The target was the small subunit of bacterial exodeoxyribonuclease 7, an enzyme that degrades single-stranded DNA. Its site ran along two helices and the loop between them, forming a largely hydrophobic strip bordered by acidic side chains.

Target sequence: MAKKQTFEQSMQRLEEIVRLLEKGDAPLDESLHLFEEGAKLAASLHTQLDKAEQKVTQMMTMSDGTVEEQPFDVQEDA

The binder was a 70-residue minibinder with two helices, the first of which made most of the contacts.

Starting sequence: SGGELSEEERRRLERRLKRARASALRFALRVVRRRARGLRVGELEGAEEEWREVRRRLEEAYEEARRVLQ

Backbone model:
């Protein structure tokens, strides 16, 4: 319960926020709250992707230029 | 005669603000999705420039709301 949201959960919420804002039915103050939440989610997702990219780069370096399969999943929140 | 914004003018302003917010976040969503897809196929593009643009658009949407609402 107290853990960070997963990458998938953050993506789903950001998508929902975008759709809510595009629909235009939310009151203006709620729209600002949603926008602030969405901005934080985007920044968090960006950071998670930076960490995942570093792992992929390390795997490619260890393989000495042999790259065939790249398992990709965001799995940082230990 | 109150000198207040008409209901139509208020609704128009609200739509503009909501549209700007939605547009900025949709761009951010696109950047994140594109980056995630590229990572799955091992294409590591320069995400810094795209993220800088995301930040710029988010800040612009923030300031537009502040300017309009005063």
């Amino acid at each position: 319960m107290a853990k960070k949201q997963t990458f998938e959960q953050s993506m789903q919420r950001l998508e929902e926020i975008v759709r809510l804002l595009e629909k235009g039915d939310a009151p203006l103050d709620e729209s600002l709250h949603l926008f602030e939440e969405g901005a934080k989610l985007a920044a968090s997702l960006h950071t998670q992707l930076d960490k995942a990219e570093q792992k992929v780069t390390q795997m490619m370096t260890m393989s000495d230029g042999t790259v065939e399969e790249q398992p990709f999943d965001v799995q940082e929140d230990a | 005669s109150g000198g207040e914004l008409s209901e139509e003018e208020r609704r128009r302003l609200e739509r503009r603000l909501k549209r700007a917010r939605a547009s900025a976040l949709r761009f951010a969503l696109r950047v994140v999705r594109r980056r995630a897809r590229g990572l799955r196929v091992g294409e590591l593009e320069g995400a810094e420039e795209e993220w800088r643009e995301v930040r710029r658009r988010l800040e612009e949407a923030y300031e537009e709301a502040r300017r309009v609402l005063q």

All structures and binding outcomes described here were computed, and none was measured. Each variant was built on and compared with the template, meaning the best design up to that point.

## Variant 1: L58I and Y62A

In the binder's second helix, L58 lay against target F35 and A39, while Y62 touched target F35 and hydrogen-bonded to target E36. Changing them to isoleucine and alanine improved predicted binding, and this variant became the template. I58 kept the same partners, whereas A62 only grazed F35. The bulky tyrosine may have crowded this patch, though the two changes were not tested separately.

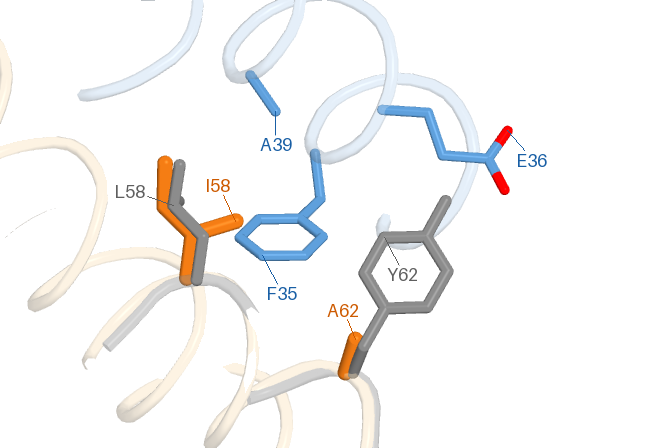
L58I and Y62A beside target F35, E36 and A39, with old side chains in gray, new ones in orange and target residues in blue. Dashes in these pictures mark polar contacts in a single prediction; some don't hold up in repeat predictions, and the text doesn't count them.

## Variant 2: A22E and L25Y

On the first helix, binder A22 touched target L21 and E22, and binder L25 met target F35 and G38. Predicted binding was greatly reduced, so the template stayed. The variant could not be placed reliably on the target, leaving no contacts to interpret. Charge repulsion at position 22 and crowding at 25 were both plausible causes.

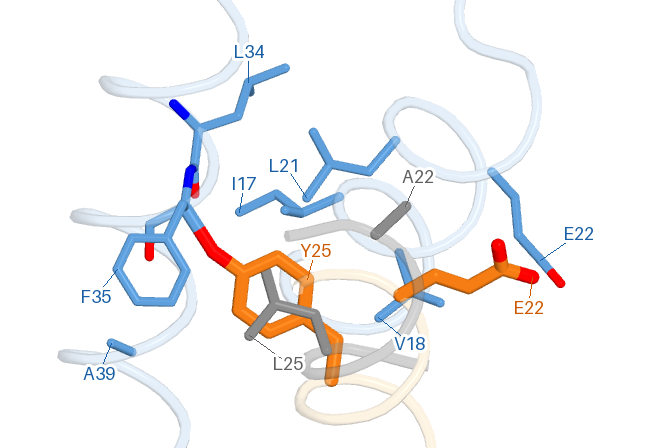
A22E and L25Y among target V18, L21, E22 and F35.

## Variant 3: L44E

L44, in the binder's loop, rested on target E53 and V56. With glutamate there, the design was expected to be a weaker binder and was set aside. E44 lost the V56 contact and sat close to E53, probably trading hydrophobic packing for repulsion between negative charges.

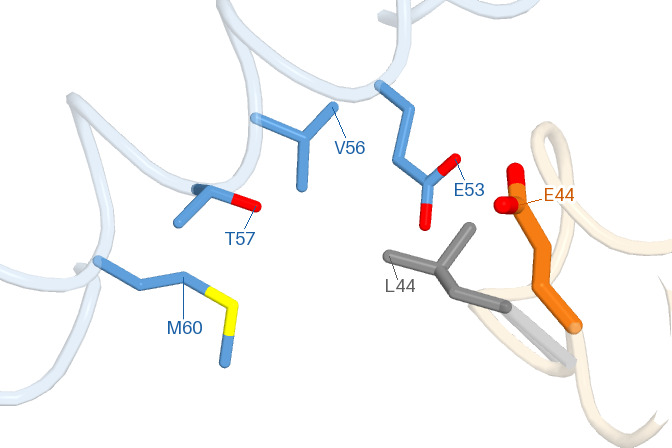
L44E near target E53, V56, T57 and M60.

## Variant 4: R21L

R21, in the binder's first helix, hydrogen-bonded to target S31 and the backbone of target L28, and leaned on target L32 and F35. Leucine improved predicted binding and was carried forward. It touched only F35, while binder L69 gained a contact with target L32. A compact nonpolar side chain may have suited these hydrophobic surroundings better than a charged one, even without the hydrogen bonds.

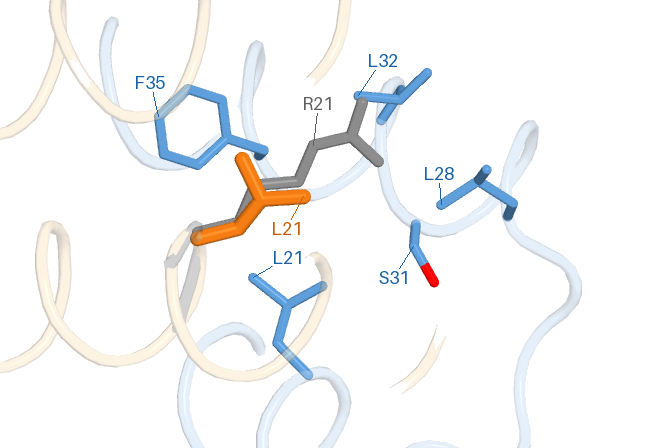
R21L facing target L28, S31, L32 and F35.

## Variant 5: K18E

Binder K18 reached from the first helix to the target's loop, hydrogen-bonding to the backbone of G24 and A26 and touching nearby L28. Reversing its charge left predicted binding about the same, and lysine stayed. E18 hydrogen-bonded to target S31 instead, which perhaps offset the lost bonds.

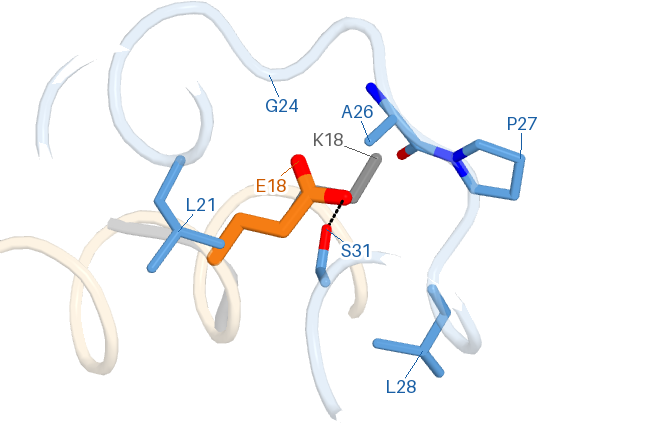
K18E beside target G24, A26, L28 and S31.

## Variant 6: L17A

L17, on the binder's first helix, lay against target L28. The alanine variant was expected to be a stronger binder and became the template. A17 still reached L28, binder L21 added target S31 and L32, and binder A24 met target F35. In the second helix, A61 lost target F35 and L69 lost target L32. The smaller side chain may have let the first helix settle closer.

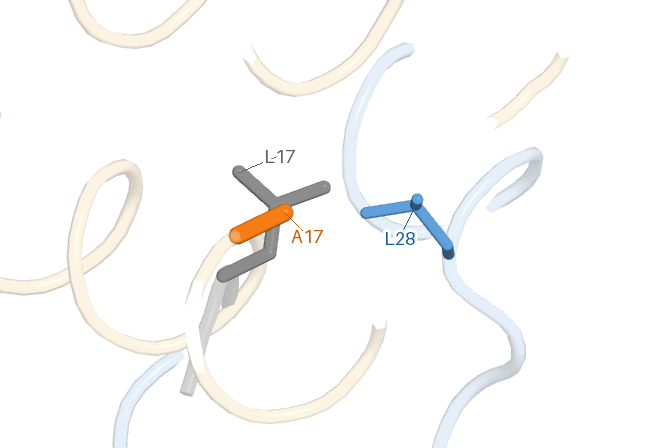
L17A next to target L28.

## Variant 7: L69V

Near the binder's C-terminus, L69 touched target L28 and D29. Predicted binding was essentially unchanged with valine, which was not adopted. V69 kept L28 but lost D29, suggesting that the latter contact mattered little.

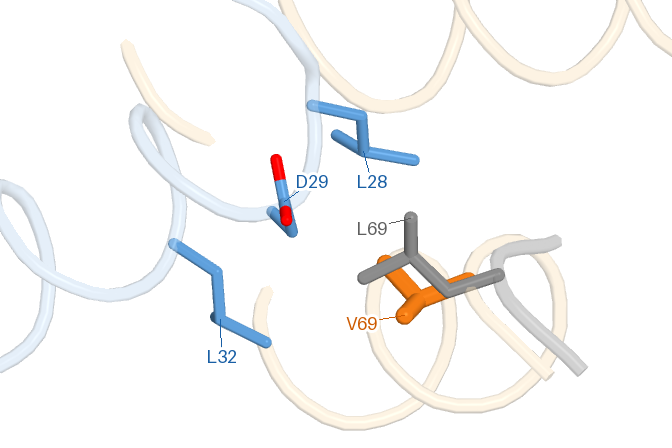
L69V near target L28, D29 and L32.

## Variant 8: A22Y and A24F

Two first-helix alanines became aromatic: A22, which touched target L21 and E22, and A24, which touched target F35. Together the changes reduced predicted binding, and both were dropped. Y22 added target V18, but F24 found no stable partner, and binder R26 lost its salt bridge to target E22. Either ring may have been too large for its position.

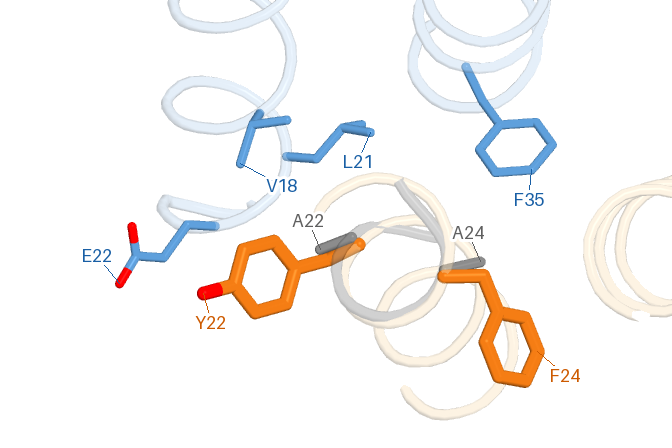
A22Y and A24F with target V18, L21, E22 and F35.

## Variant 9: L29K

Binder L29, in the first helix, sat against target L14, E15 and V18. Lysine made little difference to predicted binding, so leucine remained. K29 kept L14 and E15, while binder L25 gained target L21. Lysine's long hydrocarbon stem probably replaced part of leucine's packing.

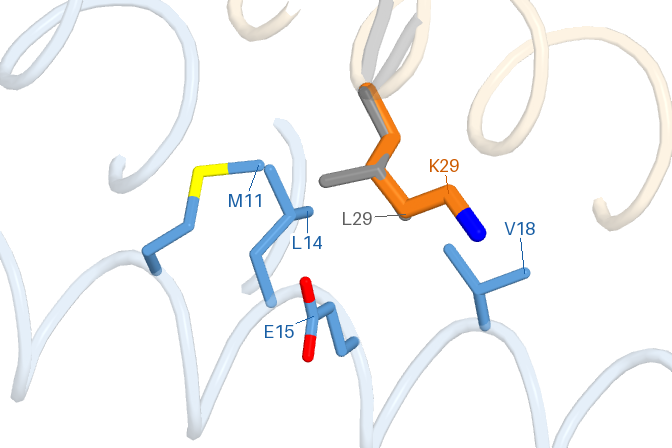
L29K against target L14, E15 and V18.

## Variant 10: L21H and L44R

Binder L21 contacted target S31, L32 and F35, and the binder's loop residue L44 contacted target E53 and V56. This pair of changes was expected to give a much weaker binder and was discarded. H21 kept its neighbors and hydrogen-bonded to S31, but R44 lost V56, and binder A17, A24 and L25 lost target L28, F35 and L14, respectively. Polar groups may have disturbed hydrophobic packing at either site.

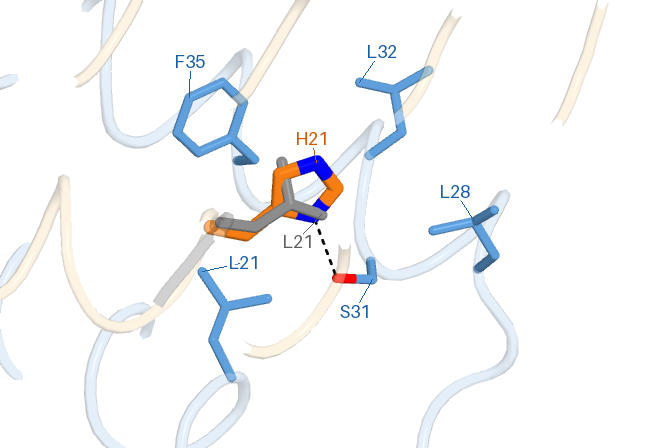
L21H on the binder, among target L21, S31, L32 and F35.

## Variant 11: R33K and I58L

On the binder's first helix, R33 formed a salt bridge with target E15; on its second, I58 touched target F35 and A39. Predicted binding held roughly steady, and the template was retained. K33 preserved the bridge and added target M11, while L58 kept only F35. Both changes conserved side-chain chemistry. The return to leucine also hinted that Y62A had mattered more in variant 1.

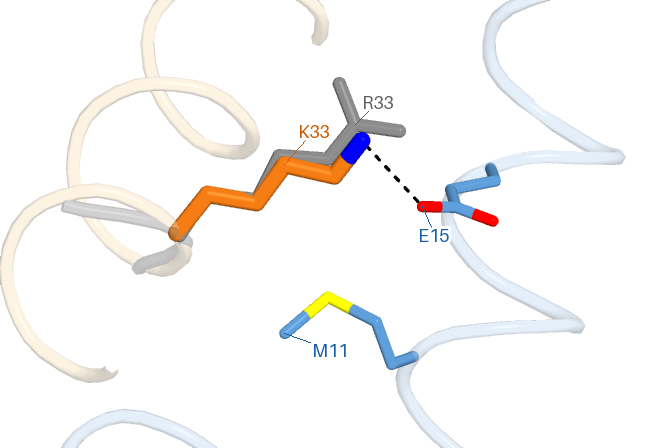
R33K beside target M11 and E15.

## Variant 12: K18R

Binder K18 bonded to the backbone of target G24 and A26 and touched target L28 and S31. With arginine, predicted binding was about unchanged, and the change was not kept. R18 retained the packing without the backbone bonds, so those bonds appeared dispensable.

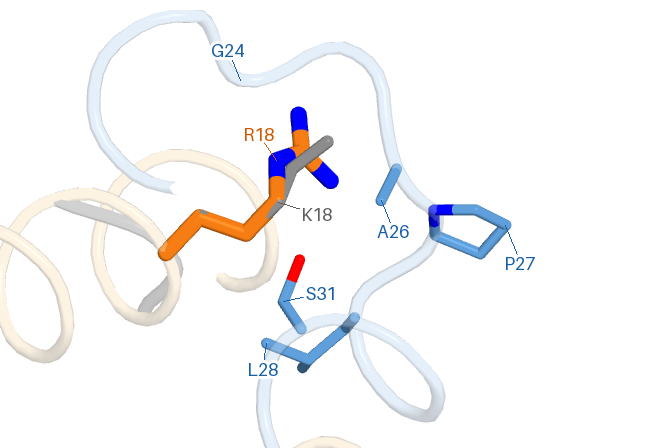
K18R near target G24, A26, L28 and S31.

## Variant 13: A36Y

A36, late in the binder's first helix, touched target F7. The tyrosine variant was expected to bind about as well as the template, which stayed in place. Y36 reached target L49 as well as F7, but binder R33 lost its salt bridge to target E15. The gain and loss may have cancelled.

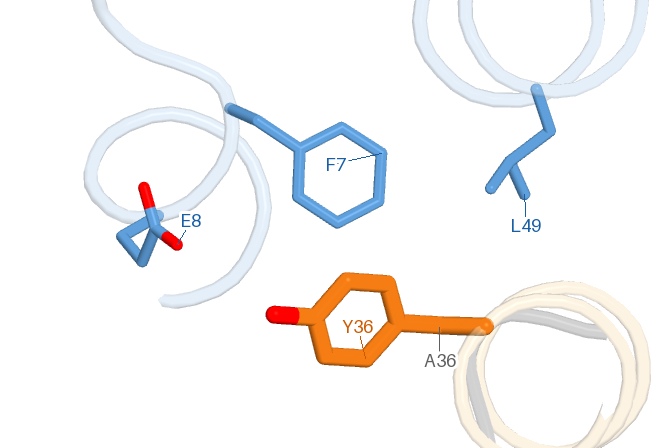
A36Y with target F7, E8 and L49.

## Variant 14: R26H

From the first helix, binder R26 lay on target V18 and formed a salt bridge with target E22. Histidine left predicted binding much as it was and was not carried forward. H26 still touched V18 and hydrogen-bonded to E22, apparently an adequate substitute for the charge pair.

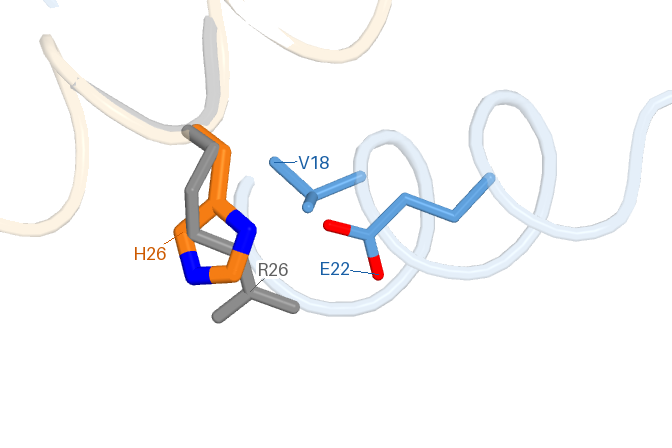
R26H facing target V18 and E22.

## Variant 15: K18Y and L25Y

Binder K18 bonded to the target's loop, while binder L25 nestled among target L14, I17, V18, F35 and G38. Tyrosines at both positions sharply reduced predicted binding, and neither was kept. Y18 hydrogen-bonded to target S31, and Y25 to the backbone of target F35 and A39. However, binder A17 lost target L28, and binder L21 lost target S31 and L32. The larger ring at 25 may have displaced the helix. That would fit variant 2, although L25Y was never tested alone.

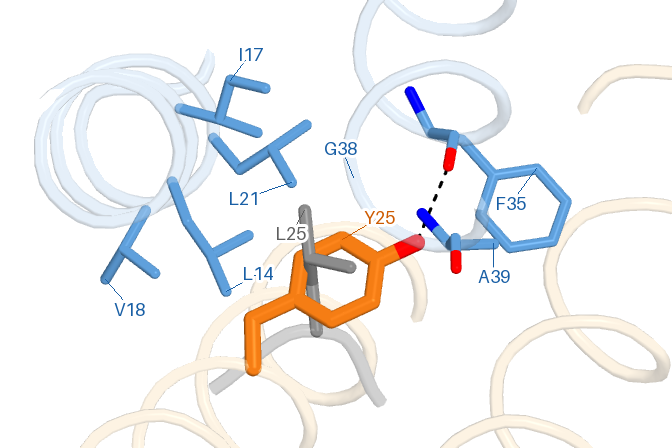
L25Y among target L14, I17, F35, G38 and A39.

## Variant 16: K18N and I58E

Binder K18 hydrogen-bonded to the backbone of target G24 and A26, and binder I58 rested on target F35 and A39. Predicted binding was effectively unchanged, so the template stood. N18 bonded to target S31, E58 kept both of isoleucine's partners, and binder A65 lost target L32. Position 58 was perhaps exposed enough for glutamate to pack with its charge in water.

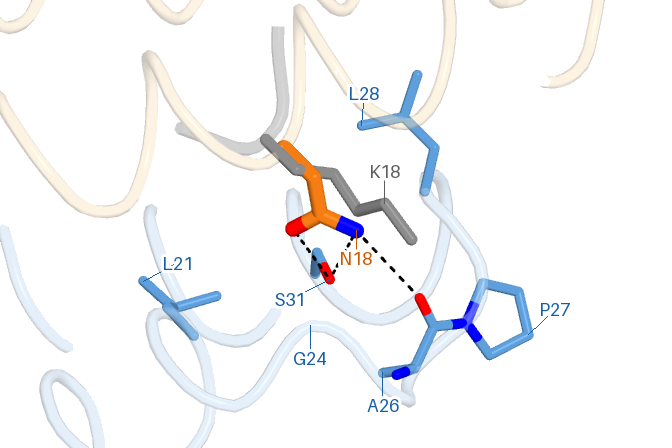
K18N beside target G24, A26, L28 and S31.

## The best design and what the predictions favored

Variant 6 was the best overall, carrying L17A, R21L, L58I and Y62A. It was expected to be a much stronger binder than the start, and its interface was modelled with confidence.

Final sequence: SGGELSEEERRRLERRAKRALASALRFALRVVRRRARGLRVGELEGAEEEWREVRRRIEEAAEEARRVLQ

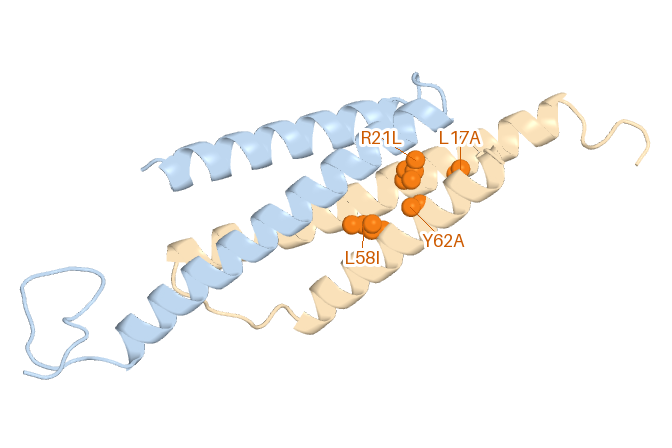
The final complex, with the target in pale blue, the binder in pale orange and side chains that differ from the start as orange spheres.

The predictions favored modestly sized nonpolar side chains along the target's hydrophobic strip. At the center, binder L21 covered target S31, L32 and F35, and binder L25 fitted between the target's helices. Alanine was preferred to leucine at binder position 17, and paired changes suggested keeping 22, 24 and 62 small too. Leucine suited binder position 44, against target V56.

Around this core, binder R26, R33, R35 and R66 paired with the target's acidic residues, and binder W51 lay on target A42, A43 and H46, though R35, R66 and W51 were never varied. Binder positions 18, 26, 29, 33, 36, 58 and 69 each accepted a substitution with little predicted effect.

The predictions argued against a negative charge beside target E53 and, less directly, against aromatic bulk at binder positions 22, 24 and 25 or a polar side chain at 21. Overall, they favored a snug hydrophobic fit over extra hydrogen bonds in the core.